# Nanobody substitutions against the exchange factor MSS4

A tryptophan on a helix is the landmark of this site on MSS4, a guanine nucleotide exchange factor from Saccharomycetaceae. A loop runs on from it, and several aspartates lie nearby. All structures and outcomes described here came from a model's predictions, and none was measured in an experiment.

Target sequence: MRAQCAFPGCHSAIIEITEPRTAQLPPDALESFQLMQRPDSKLGQFVIVDDVWDFDNIGVSKDLPNQSKPIEVSFNWNNKHYSVDRCIKYLICADCDRGPIGVVVHTKENQQLYILSLDSTSSK

Starting nanobody sequence: QVQLVESGGGLVQAGGSLRLSCAASGLTSDLDSMGWFRQAPGKEREFVAAILEGVPPNYADSVKGRFTISRDNSKNTQYLQMNSLKPEDTAVYYCAATKGGRVPRLRRVDYWGQGTQVTVSS

This is the structural model for those sequences.
């Protein structure tokens, strides 16, 4: 199973969906990250990697400006707990530049993670 | 139009070091990611290293700990420091660049340099 761009005429392959990469995030995470959402999609599931180079094909935006309010998202992934400190960049489709479909975050645990929304992408 | 020019290749003994440079010229304002690929005789071109602003550099497993990629944005130039060179590192090394913040992959490279030969003798 592979995440791909959900936009018509694109369908660029993004990353293989595997159990170690998946995590459930809080119900409001997609809105808190200000990510696009496919119509009728409410999975609440995300792909997380700690190495952007694990993506088959991905784009990143320029650095986001300072956020005026805190992002209150925490989650468990790979038997560790993480709390978002700030969003650094968006993830976008590398082929069509549409999105945002995910975020690059710095966590309070001092780790940079790459979080792709499965509500912002489609699957094969 | 973007042009990439590699330099610093050559012949070196095993265990030695080389530093490759890749200078970008032309319409470079959109180049957020750069990298290096290599191609040995009779083999497919393979990823070596990449650098993208705001993320840690990435390396192929075969070069981790020996090669270091860096970038000087003021000169639109990237560098590959190659230490502890082995005969299997012998290849033509290509500078690569990708428009926007795209992660450089072989099928997603927008601009290639002409290549510079690196030969590591035993």
């Amino acid at each position: 199973m592979r995440a791909q761009c959900a936009f018509p005429g694109c369908h660029s392959a993004i990353i293989e969906i595997t159990e170690p990469r998946t995590a459930q995030l809080p119900p409001d995470a997609l809105e808190s990250f200000q990510l696009m959402q496919r119509p009728d999609s409410k999975l609440g599931q995300f792909v997380i990697v700690d190495d952007v180079w694990d993506f088959d094909n991905i784009g990143v935006s320029k650095d986001l400006p300072n956020q005026s309010k805190p992002i209150e998202v925490s989650f468990n992934w790979n038997n560790k707990h993480y709390s978002v400190d700030r969003c650094i960049k968006y993830l976008i489709c590398a082929d069509c530049d549409r999105g945002p479909i995910g975020v690059v975050v710095h966590t309070k645990e001092n780790q940079q993670l790459y979080i792709l929304s499965l509500d912002s992408t489609s699957s094969k | 139009q973007v042009q990439l020019v590699e330099s610093g290749g050559g012949l070196v003994q095993a265990g030695g070091s080389l530093r490759l440079s890749c200078a970008a010229s032309g319409l470079t304002s959109d180049l957020d990611s750069m990298g290096w690929f290599r191609q040995a005789p009779g083999k497919e071109r393979e990823f070596v290293a990449a650098i993208l602003e705001g993320v840690p550099p990435n390396y192929a497993d075969s070069v981790k700990g020996r090669f270091t990629i860096s970038r000087d944005n003021s000169k639109n130039t990237q560098y590959l420091q190659m230490n502890s060179l082995k005969p299997e590192d012998t290849a033509v090394y290509y500078c690569a660049a990708t428009k926007g913040g795209r992660v450089p992959r072989l099928r997603r490279v927008d601009y290639w340099g002409q290549g510079t030969q690196v030969t590591v003798s035993s």

Residues are numbered sequentially along each chain, not by an antibody scheme. In the starting complex, the binder's CDR2 and CDR3 gathered around that tryptophan, the target's Trp53. CDR3 also formed backbone hydrogen bonds with the target's Ile58 and Val60, and salt bridges with its Asp95 and Asp97. Each candidate was built on, and compared with, the best design so far, called the parent.

## 1. E53Y

The binder's Glu53, in CDR2, sat close to the like charge of the target's Asp63. With tyrosine there, predicted binding was reduced, and the parent stayed. The model could not place this candidate with confidence, so no contacts explain why removing an apparent repulsion failed to help.

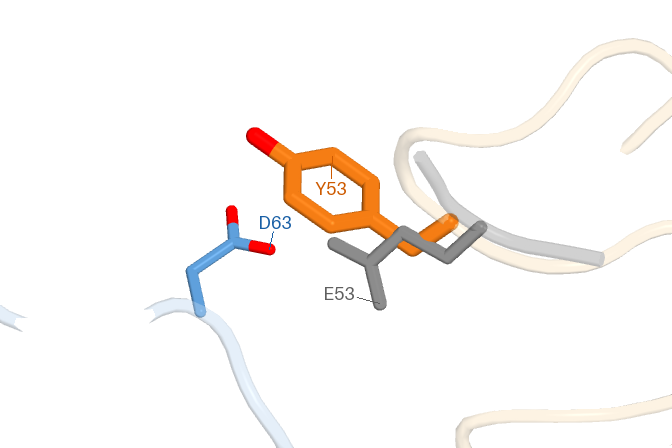
E53Y beside Asp63, with the old side chain in gray, the new one in orange and the target residue in blue. Each close-up shows one of several predicted models, with close polar atoms joined by dashes; the text follows the consensus of the predictions, so the two can differ.

## 2. R108H

In CDR3, Arg108 packed against the target's Asn57 and formed a salt bridge with its Asp95. Histidine improved predicted binding, and this candidate became the parent. His108 rested on the target's Ala94 and hydrogen-bonded to Asp95, while the binder's Arg107 picked up a salt bridge to that aspartate. The compact ring may have let the two neighbors share the carboxylate.

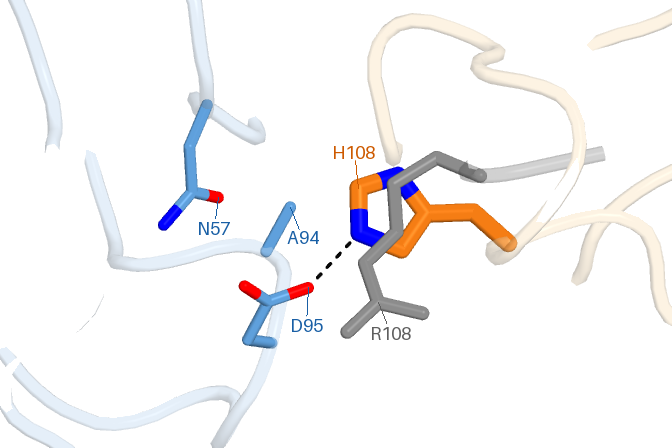
R108H with the target's Asn57, Ala94 and Asp95.

## 3. V55F and R107Y

Val55 in CDR2 lay against the target's Val52 and Tyr114, and Arg107 in CDR3 paired with its Asp95. When both became aromatic, computed binding fell steeply, and the pair was discarded. No reliable binding geometry emerged. Crowding by phenylalanine and loss of the positive charge were both plausible causes, and this candidate could not separate them.

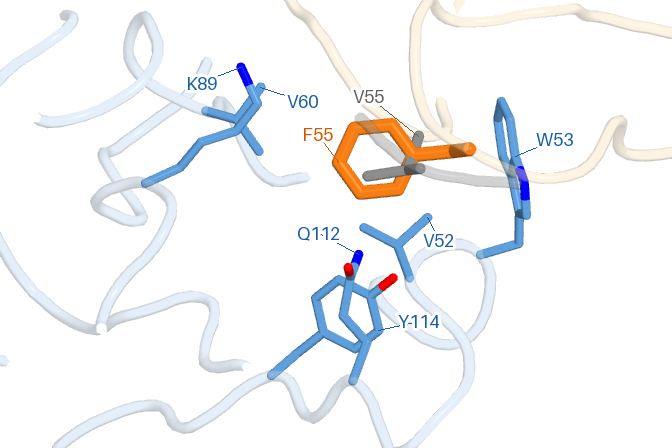
V55F among target residues including Val52, Trp53 and Tyr114.

## 4. A50S

Ala50, in CDR2, packed against the target's Trp53. Serine left predicted binding essentially unchanged, so alanine was retained. Ser50 only grazed the ring, and the binder's Glu53 again lay near the target's Asp63. The alanine contact probably contributed little.

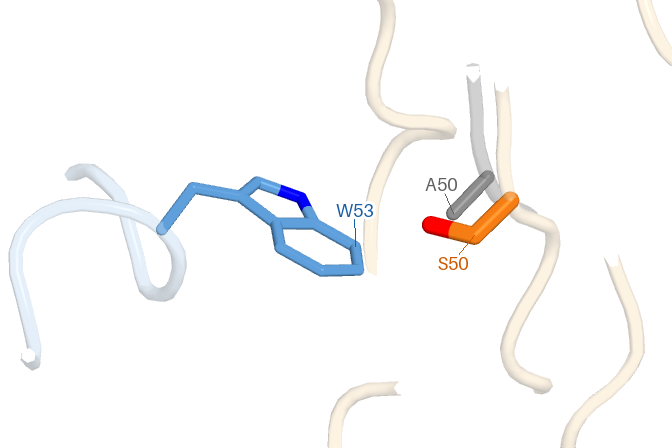
A50S next to the target's Trp53.

## 5. N58Q and R102K

The binder's Asn58, in CDR2, leaned on the target's Trp53. Arg102, in CDR3, packed on the target's Ala94, hydrogen-bonded to its backbone and formed a salt bridge with Asp97. The predicted effect of the two substitutions was strongly positive, and both were carried forward. Gln58 and Lys102 made the same contacts as their predecessors, which left the gain unexplained and the credit undivided.

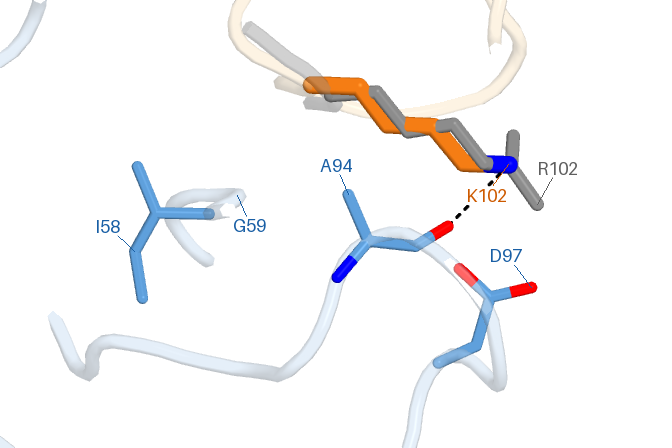
R102K with the target's Ile58, Gly59, Ala94 and Asp97.

## 6. G101M and P104H

In CDR3, Gly101 formed a backbone-to-backbone hydrogen bond with the target's Val60, and Pro104 lay on its Trp53. Computed binding went down sharply, and neither substitution was kept. Met101 preserved the hydrogen bond and added packing on the target's Val60 and Lys62, while His104 still touched Trp53. The binder's Leu52 shifted from Val60 to Trp53, suggesting that added bulk at one or both positions disturbed the fit.

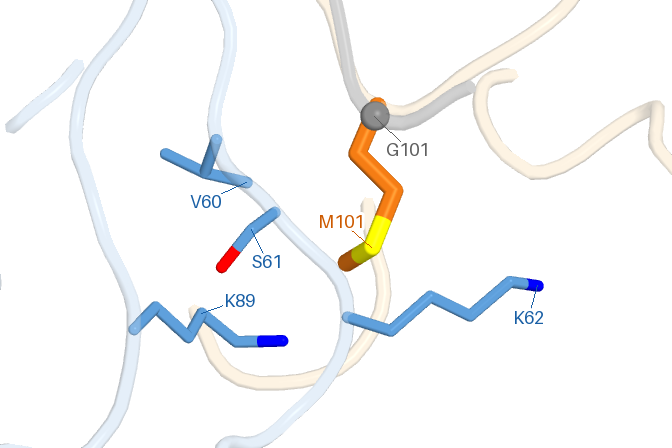
G101M near the target's Val60, Ser61, Lys62 and Lys89.

## 7. K102R

This candidate restored arginine where the binder's Lys102 engaged the target's Ala94 and Asp97. Predicted binding was greatly reduced, so lysine stayed. Arginine reproduced the packing, hydrogen bond and salt bridge, so the contacts offered no explanation. The reversal did show that lysine mattered in this parent, perhaps because its small ammonium group fitted better than a broad guanidinium.

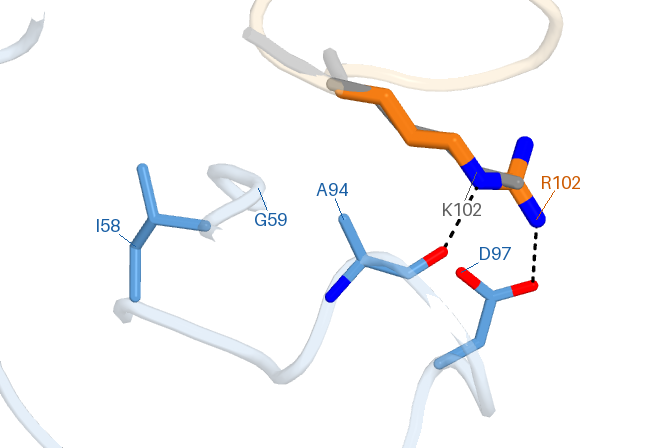
K102R with the target's Ile58, Gly59, Ala94 and Asp97.

## 8. Q58N and H108N

The binder's Gln58 packed on the target's Trp53, while His108 touched the target's Asn57 and Ala94 and hydrogen-bonded to Asp95. Asparagine at both positions had a negative predicted effect, and the parent stood.

The binder's Asn58 still reached Trp53, but Asn108 only hydrogen-bonded to the target's Asn57. The binder's Lys102 lost its hydrogen bond to Ala94 and its salt bridge to Asp97, although Arg105 gained a hydrogen bond to the backbone of the target's Asp56. A loosened hold around Ala94 may have been the cost, but neither substitution could be blamed alone.

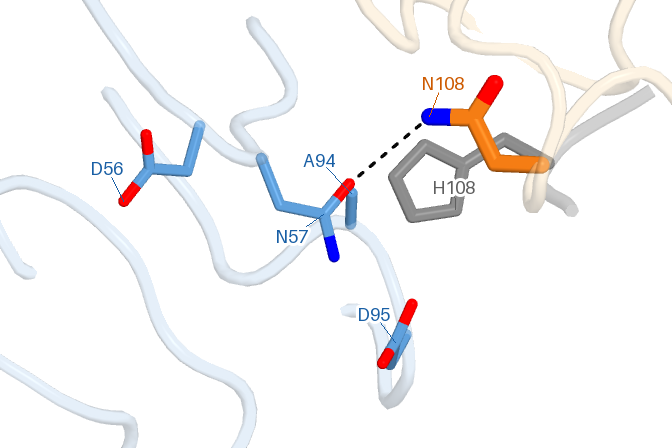
H108N with the target's Asp56, Asn57, Ala94 and Asp95.

## 9. H108R

Arginine returned in place of the binder's His108, which lay against the target's Asn57, Ala94 and Asp95. Computed binding dropped a long way, and histidine was kept. Arg108 hydrogen-bonded to Asn57, packed on Ala94 and formed a salt bridge with Asp95, so it was not short of partners. As in candidate 2, histidine came out ahead, possibly because a second arginine beside Arg107 crowded the aspartate.

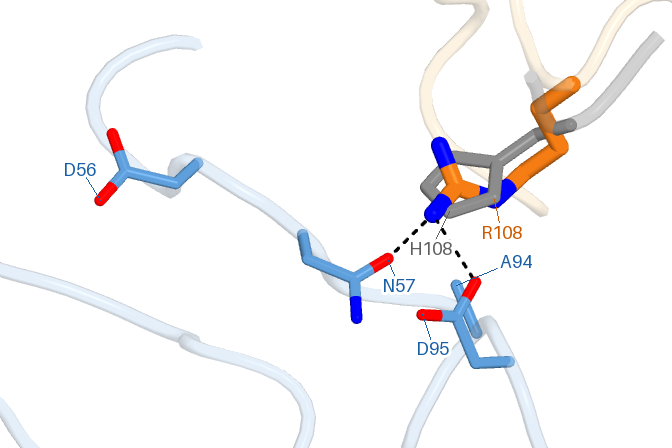
H108R with the target's Asp56, Asn57, Ala94 and Asp95.

## 10. P56S

The binder's Pro56, in CDR2, hydrogen-bonded through its backbone to the target's Trp53. With serine, computed binding went down, and proline remained. The hydrogen bond survived, so the loss may have come from a more flexible loop once the proline ring was gone.

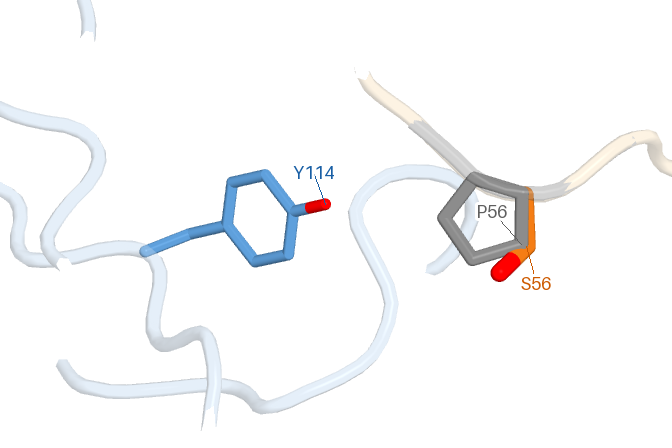
P56S shown with the target's Tyr114.

## 11. R105Y

Arg105, in CDR3, hydrogen-bonded to the backbone of the target's Trp53 and Phe55. Tyrosine had a strongly negative predicted effect and was not adopted. It kept the bond to Phe55 and packed on the target's Trp53, Asp56 and Asn57, and the binder's Phe47 also met Trp53. However, the hydrogen bond to Trp53 disappeared. A guanidinium can donate to several carbonyls at once, and extra packing apparently did not replace that.

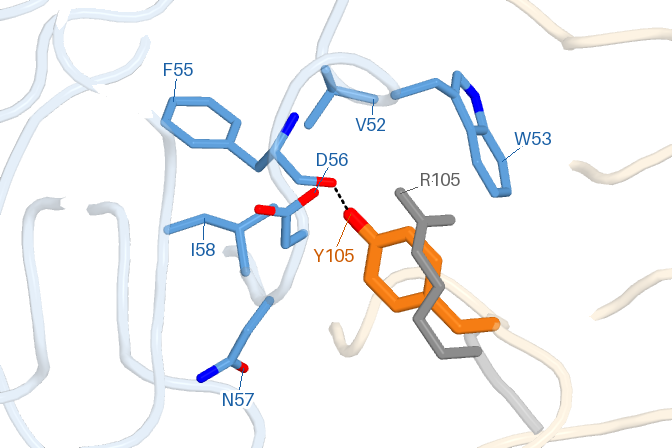
R105Y along the target's Val52 to Ile58, including Trp53 and Phe55.

## 12. P104L

Pro104, in CDR3, rested against the target's Trp53. Computed binding went up with leucine, making this candidate the new parent. Leu104 hardly brushed the tryptophan, so better packing on the target was an unlikely cause. Releasing proline's backbone constraint may have helped the loop settle.

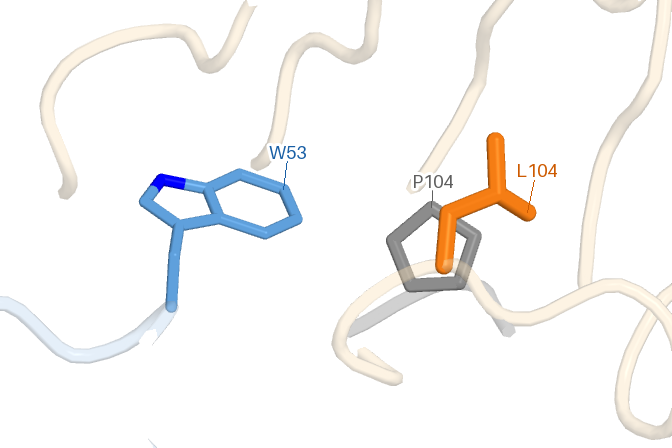
P104L beside the target's Trp53.

## 13. Q58N and G101S

The binder's Gln58 lay on the target's Trp53, and Gly101 paired with the backbone of its Val60. Together, the substitutions reduced predicted binding severely, and both were dropped. Both contacts persisted, and Ser101 added packing on Val60. No lost interaction accounted for the decline, though this was the second unfavorable candidate with a side chain at position 101.

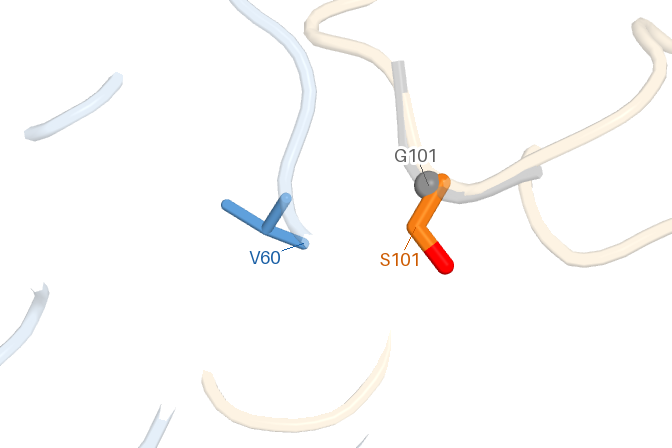
G101S next to the target's Val60.

## 14. R107Y

The binder's Arg107, which formed a salt bridge with the target's Asp95, was now replaced on its own. The predicted effect was negative, and arginine stayed. Tyr107 hydrogen-bonded to the backbone of the target's Asp56, and His108 gained a hydrogen bond to its Asn57, but these neutral contacts seemed not to repay the lost charge pair. The milder decline hinted that V55F had contributed in candidate 3, although the parents differed.

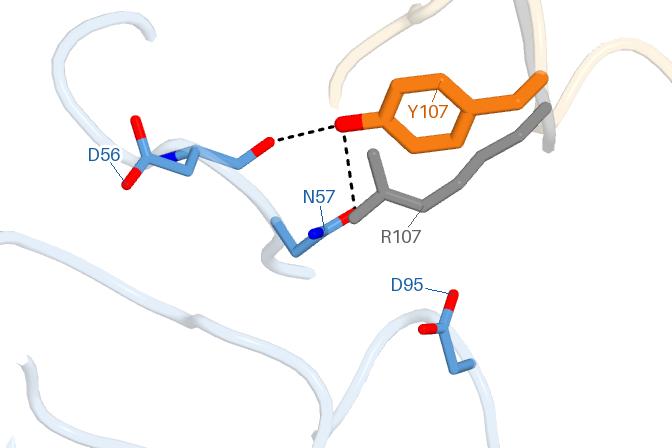
R107Y with the target's Asp56, Asn57 and Asp95.

## 15. G101S

Serine alone replaced the binder's Gly101, the backbone partner of the target's Val60. Predicted binding was much reduced, and the parent was retained. Ser101 kept the hydrogen bond and packed on Val60, yet was sufficient for a large loss without Q58N. Glycine may permit a backbone shape or close approach that serine and methionine both hinder.

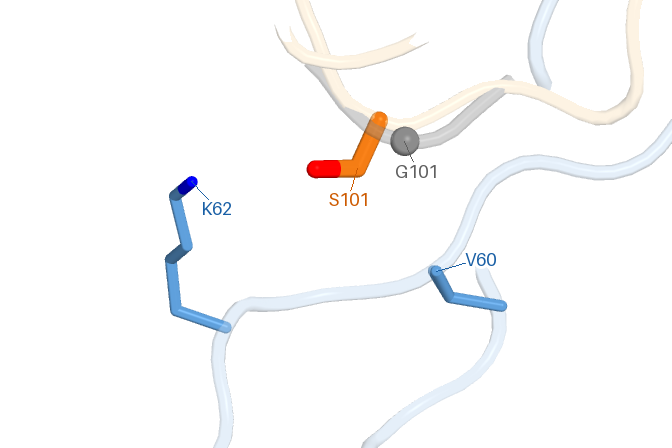
G101S with the target's Val60 and Lys62.

## The resulting design

The best design overall was candidate 12, carrying N58Q, R102K, P104L and R108H. Its predicted binding was greatly improved over the start, and its interface was modelled with confidence.

Final nanobody sequence: QVQLVESGGGLVQAGGSLRLSCAASGLTSDLDSMGWFRQAPGKEREFVAAILEGVPPQYADSVKGRFTISRDNSKNTQYLQMNSLKPEDTAVYYCAATKGGKVLRLRHVDYWGQGTQVTVSS

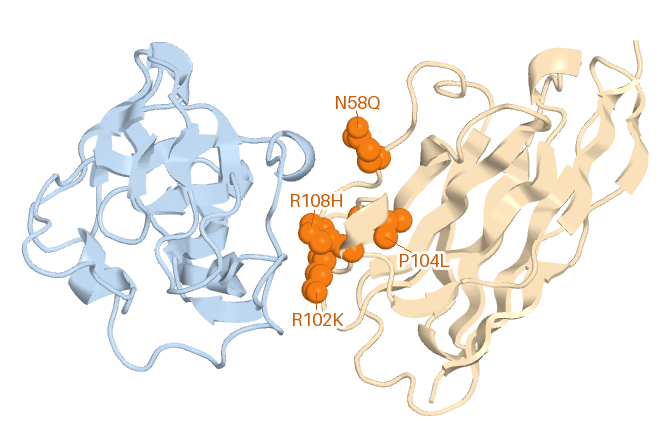
The whole final complex, with the target in pale blue, the binder in pale orange and the side chains that differ from the start as orange spheres.

## What the predictions favor on MSS4

The modelled interface centered on the target's Trp53, with the binder's Ala50, Gln58 and Val103 packing on it and Arg105 holding the backbone there and at Phe55. The binder's Val103 and Gly101 paired with the backbone of the target's Ile58 and Val60. At the margins, the binder's Val55 covered the target's Val52 and Tyr114, and the binder's Asp32 paired with the target's Lys62.

In CDR3, the predictions favored glycine at 101, leucine over proline at 104 and arginine at 105. Facing the target's aspartates, they preferred lysine at 102 for Asp97, and arginine at 107 with histidine at 108 for Asp95. In CDR2, proline was favored over serine at 56, serine was tolerated at 50, and the value of Gln58 was never isolated.

The predictions argued against a side chain at binder position 101, arginine at 102 or 108, and tyrosine at 53, 105 or 107, while phenylalanine at 55 remained suspect. Added contacts were a poor guide, since several candidates touched more of the target while their computed binding went down.